Interviewer: The target is a DUF4180 domain-containing protein from Hymenobacter, with this sequence: MSLLILLDEPHLTISYDSRNQWLYTDWVGNQNLRTLQLGCEQIILHLQAEHCRKILNDNTRLSSVHAQARSWVEEGFLKQLAAAGLEYMAWVYSLDFDSRFSTDLTLLRNTQTVVVGFNDLVAAYAWLEKCEAH

The binder is a nanobody, starting from this sequence: QGQLVESGGGLVQPGGSLRLSCADAGSTFMYSDAAWYRQAPGKERELVARIMWYGETDYADFVKGRFTISRDNAKSTLYLQMNSLKPEDTAMYYCARDKFYSDDDSLYWGQGTRVTVSA

How does it sit on the target?

Designer: Every structure and outcome here is predicted, with no lab measurement behind it. Numbering runs sequentially along each chain, not by an antibody scheme.

In the binder's CDR1 loop, M30 rests against target R61, while Y31 covers target L3, I5, T13 and Y24, hydrogen-bonding to T13. In CDR2, W53 meets target L3, Y24 and Y125, and Y54 lies on the target's helical L121, V122 and Y125. CDR3 follows the target's N-terminus: D98 hydrogen-bonds to its S2, F100 touches its L3 and I5, and Y101 its L4.

Interviewer: Take Y54->V, at the binder tyrosine on target L121, V122 and Y125. Is it worth synthesizing for tighter binding?

Designer: No, it is predicted to bind worse than the start, which remains the running best. The variant has no reliable pose. Valine is hydrophobic, but probably too short to cover the helical patch as the ring does.

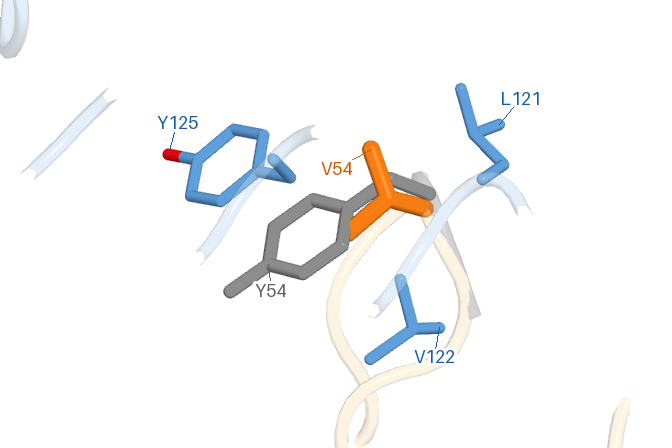
Y54->V beside target L121, V122 and Y125, with the old side chain gray, the new one orange and target residues blue. Only one of the repeated predictions is pictured each time, with dashes for its possible hydrogen bonds; the description keeps to bonds found in a majority of the models.

Interviewer: Y101->N replaces the ring touching target L4. Does it raise, lower or preserve binding?

Designer: It raises predicted binding and becomes the running best. N101 still touches L4, and the hydrogen bond to target S2 passes from binder D98 to the backbone of K99. A smaller side chain may let CDR3 settle more comfortably along the target's N-terminal strand.

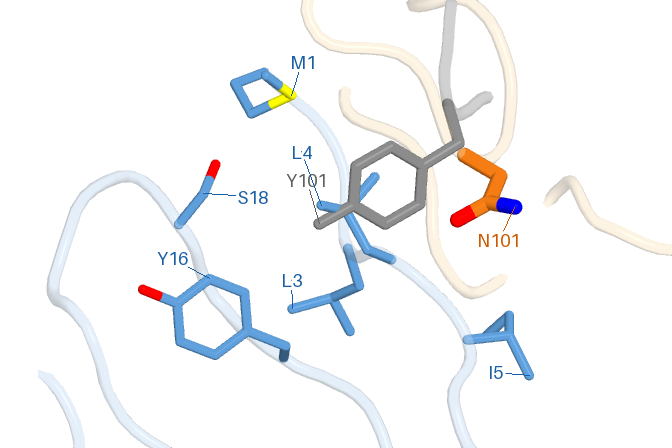
Y101->N with target residues including L3, L4 and I5.

Interviewer: Next come M30->Y, M52->Q, D98->T and K99->Y. M30 touches target R61, M52 has no lasting contact, D98 now hydrogen-bonds to the target's M1 backbone, and K99's backbone to target S2. Is this an upgrade?

Designer: No, a large predicted downgrade. The binder cannot be placed with confidence, so there are no new contacts to interpret, and no single substitution can take the blame.

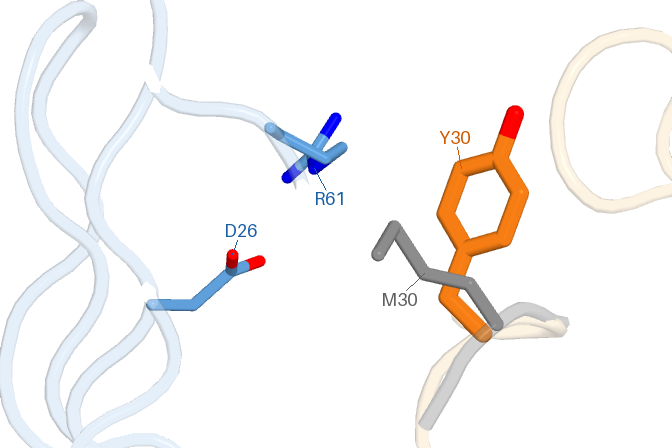
M30->Y near target D26 and R61, overlaid on the earlier design's pose.

Interviewer: Consider Y54->H, D98->Y, F100->H and N101->L. The old residues meet the target's helical patch, M1 backbone, I5 and L4, respectively. Does this variant bind less or more avidly than the running best?

Designer: Far less avidly, by prediction, and its placement is uncertain. Two hydrophobic contacts are handed to the more polar histidine, and a hydrogen-bonding carboxylate disappears. Any of that could hurt, but the effects aren't separated.

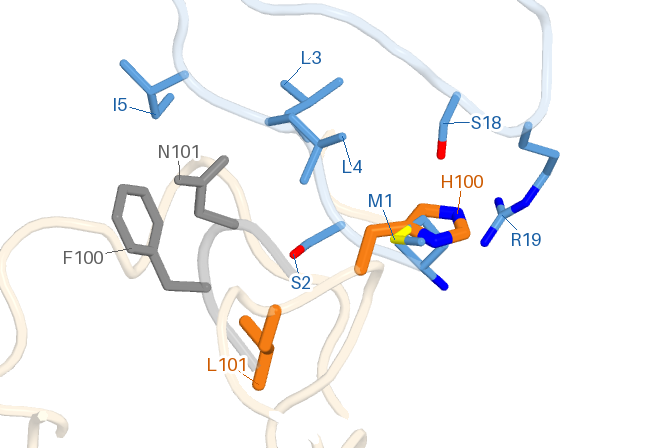
N101->L and F100->H near target S2, L3, L4 and I5, overlaid on the earlier design's pose.

Interviewer: Now M30->D, D33->A, S102->G and D103->Y. M30 leans on target R61, D33 grazes target M1, and the other two brush target L4. True or false: this set costs some binding.

Designer: True, much of the predicted binding is lost, and no dependable pose emerges. Aspartate might look like a partner for target R61, but it is shorter than methionine, and glycine may loosen CDR3. Those are only possibilities within a combined change.

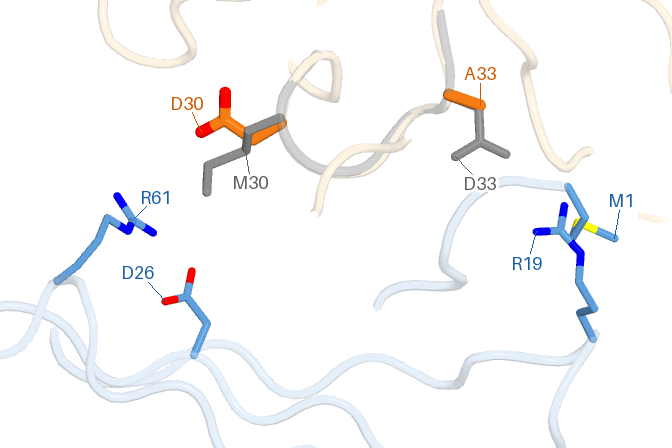
M30->D and D33->A with target M1, R19, D26 and R61, overlaid on the earlier design's pose.

Interviewer: What about Y54->T, E56->I, F100->L and S102->V? Y54 covers the helical patch and F100 touches target I5, while E56 and S102 only skim target V122 and L4. Is it worth making for tighter binding?

Designer: No, it is expected to bind far worse. T54 keeps target L121 and Y125 but loses V122, although I56 reaches V122 and Y125. L100 leaves target I5 and merely grazes S2 and L3, V102 brushes target M1, and binder W53 loses target Y125. The isoleucine's added contacts apparently cannot offset the lost aromatic packing.

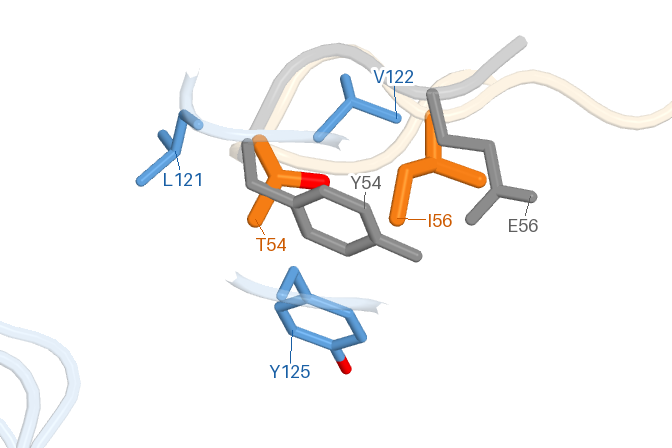
Y54->T and E56->I beside target L121, V122 and Y125.

Interviewer: M30->R changes the methionine lying against target R61. Does binding rise, fall or hold?

Designer: It rises in the prediction, so R30 joins N101 in the running best. The arginine lies against R61 despite their like charges. Arginines can stack their flat ends, and nearby target D26 might temper the repulsion, but the contacts alone don't explain the gain.

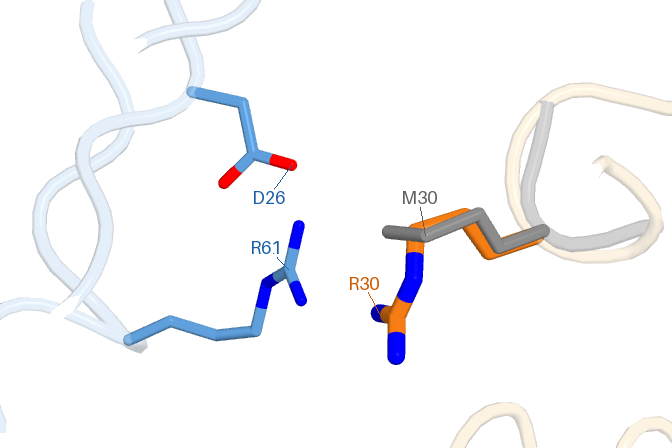
M30->R with target D26 and R61.

Interviewer: S102->D alters a serine that now has no stable contact with the target. Is that an upgrade?

Designer: No, more of a predicted sidegrade, so S102 stays. The aspartate finds no lasting partner either, which probably explains why the added charge matters so little.

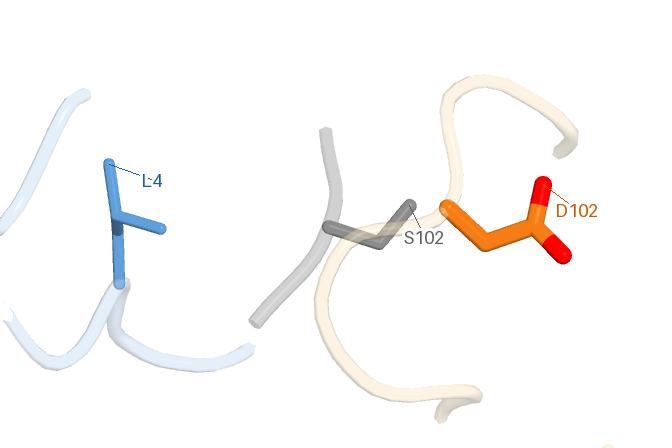
S102->D shown with target L4.

Interviewer: Take Y54->T alone, again replacing the ring on target L121, V122 and Y125. Would it bind less or more avidly than the running best?

Designer: Far less avidly, as modelled. T54 retains L121 and Y125 but loses V122. Binder M52 picks up target Y125 and binder E56 picks up V122, without rescuing it. Together with the valine result, this suggests that a small branched side chain cannot replace the broad ring.

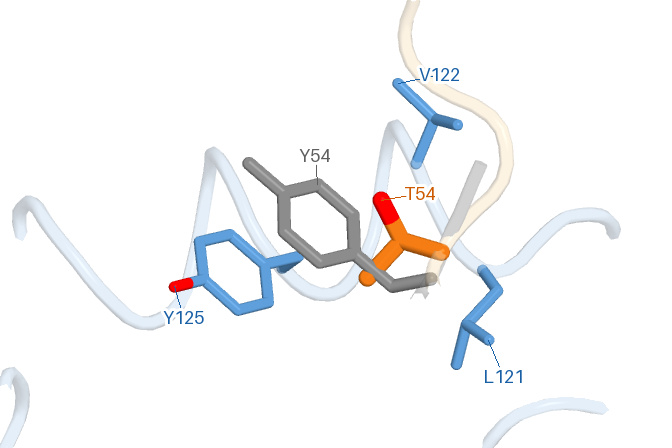
Y54->T beside target L121, V122 and Y125.

Interviewer: This trial combines E56->Y, K99->S, F100->V and D103->E. At this point E56 grazes target V122, K99 grazes target S2, F100 sits on target I5, and D103 has no consistent partner. True or false: binding suffers.

Designer: False; it gains predicted binding, and all four substitutions enter the running best. Y56 rests on V122, the S99 backbone hydrogen-bonds to S2, V100 keeps I5, and E103 stays unengaged. Binder N101 also gains contact with target I5 and a backbone-to-backbone hydrogen bond with target L3. Smaller side chains may let CDR3 approach the strand while tyrosine extends the helix coverage, though the credit belongs to the set.

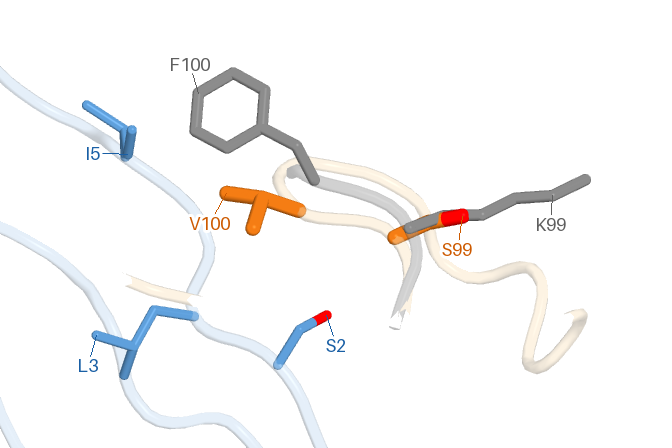
F100->V and K99->S with target S2, L3 and I5.

Interviewer: W53->A changes the tryptophan touching target L3, Y24 and Y125. Is it an upgrade?

Designer: No, a large predicted downgrade, with no trustworthy pose. Tryptophan bridges the target's N-terminus, a strand and a helix, and alanine's lone methyl presumably leaves that junction unfilled.

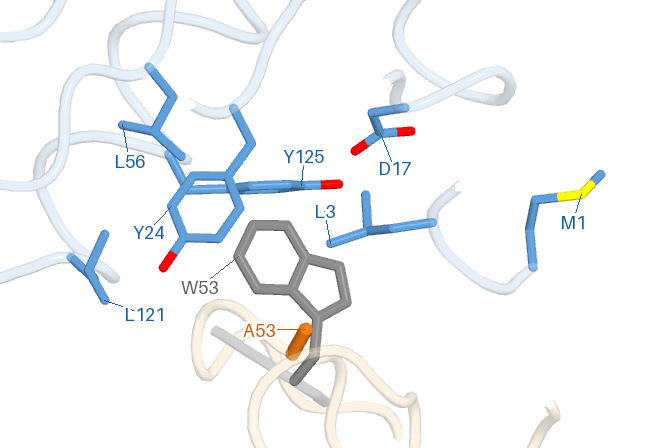
W53->A among target residues including L3, Y24 and Y125.

Interviewer: Next are R30->Y, Y54->D, Y56->W and S102->N. R30 meets target R61, Y54 the helical patch, Y56 target V122, and S102 nothing consistently. Is this one worth synthesizing for a tighter binder?

Designer: No, predicted binding is far worse, and the pose is unresolved. Putting aspartate on a hydrophobic patch is a plausible cause, given the other results at position 54, but the accompanying substitutions may contribute.

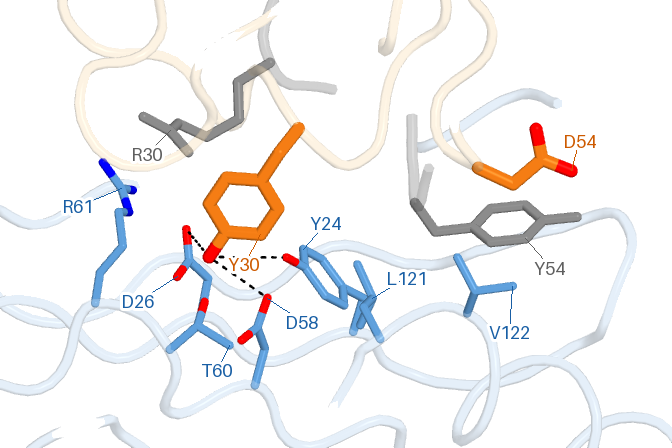
R30->Y and Y54->D with target residues including R61, L121 and V122, overlaid on the earlier design's pose.

Interviewer: Y31->K replaces a ring that covers target L3, I5, T13 and Y24 and now hydrogen-bonds to both T13 and D26. Does it raise, lower or preserve binding?

Designer: It lowers predicted binding. K31 keeps the L3 and I5 contacts and the T13 hydrogen bond, and both it and binder R30 form salt bridges with target D26. But packing against T13 and Y24 is gone, suggesting that the ring's fit is worth more than the charge pairing.

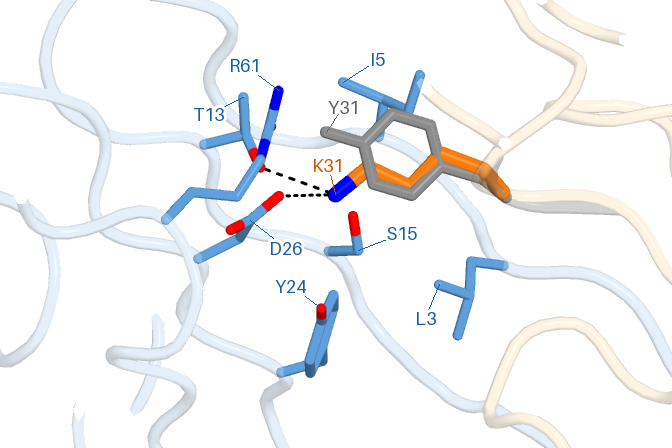
Y31->K with target residues including L3, I5, T13, Y24 and D26.

Interviewer: R30->V swaps out the arginine lying against the positively charged target R61. True or false: that costs binding.

Designer: True, predicted binding drops. V30 makes no steady contact, and binder D98 loses its packing and hydrogen bond with target S2. Methionine and arginine both reach R61, so reach seems to matter more here than avoiding a like charge.

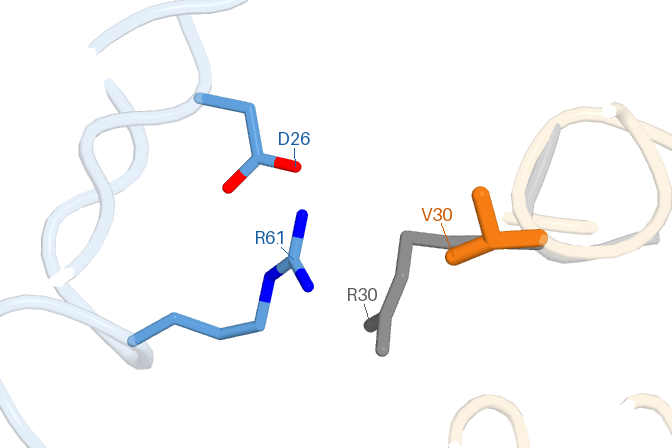
R30->V near target D26 and R61.

Interviewer: Y31->H puts a different ring where tyrosine contacts target L3, I5, T13, Y24 and D26. Does it bind less or more avidly?

Designer: Less avidly, in the prediction. H31 touches only I5, and both hydrogen bonds vanish. Histidine probably lacks the surface and reach that tyrosine's ring and hydroxyl provide.

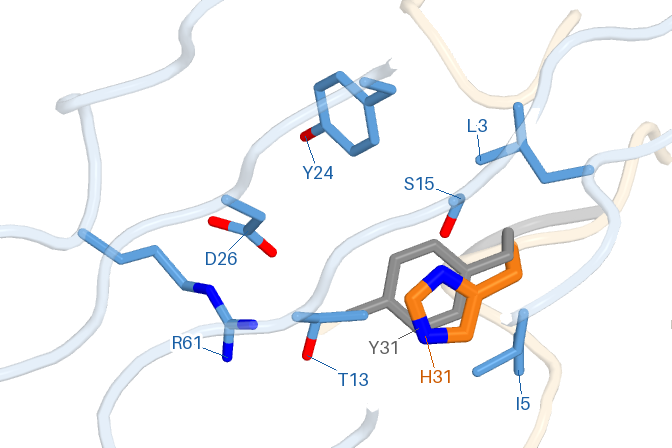
Y31->H with target residues including L3, I5, T13, Y24 and D26.

Interviewer: Which design comes out best overall?

Designer: The one carrying M30->R, E56->Y, K99->S, F100->V, Y101->N and D103->E. It has a confidently modelled interface and is predicted to bind far better than the start. Its sequence is: QGQLVESGGGLVQPGGSLRLSCADAGSTFRYSDAAWYRQAPGKERELVARIMWYGYTDYADFVKGRFTISRDNAKSTLYLQMNSLKPEDTAMYYCARDSVNSEDDSLYWGQGTRVTVSA

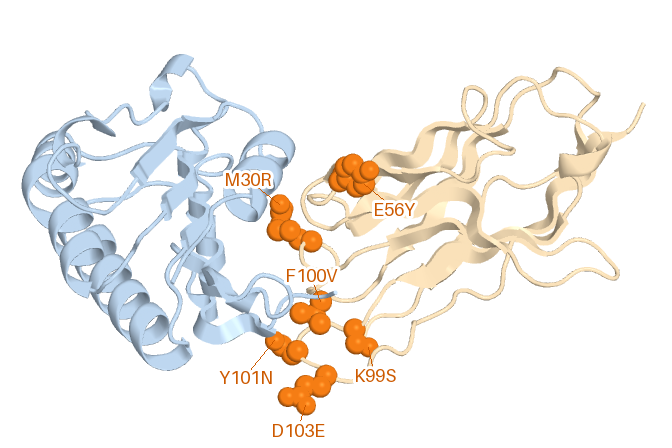
The whole final complex, with the target pale blue, the binder pale orange and side chains that differ from the start as orange spheres.

Interviewer: So what does this target want from a binder?

Designer: The predictions favor three aromatic anchors: Y31 over the target's strands with hydrogen bonds to its T13 and D26, W53 bridging target L3, Y24 and Y125, and Y54 across target L121, V122 and Y125. They also favor a long side chain at binder position 30 to reach target R61, with arginine the best tried.

In CDR3, they favor asparagine over tyrosine at 101, and hydrogen bonds from D98, S99 and N101 along target S2, L3 and I5. V100 on target I5 and Y56 on target V122 add hydrophobic contact, though they and S99 are supported only as part of a group. Binder position 102 tolerates aspartate without benefit.

They argue against shrinking the aromatic anchors, shortening position 30, or trading Y31's ring for a salt bridge.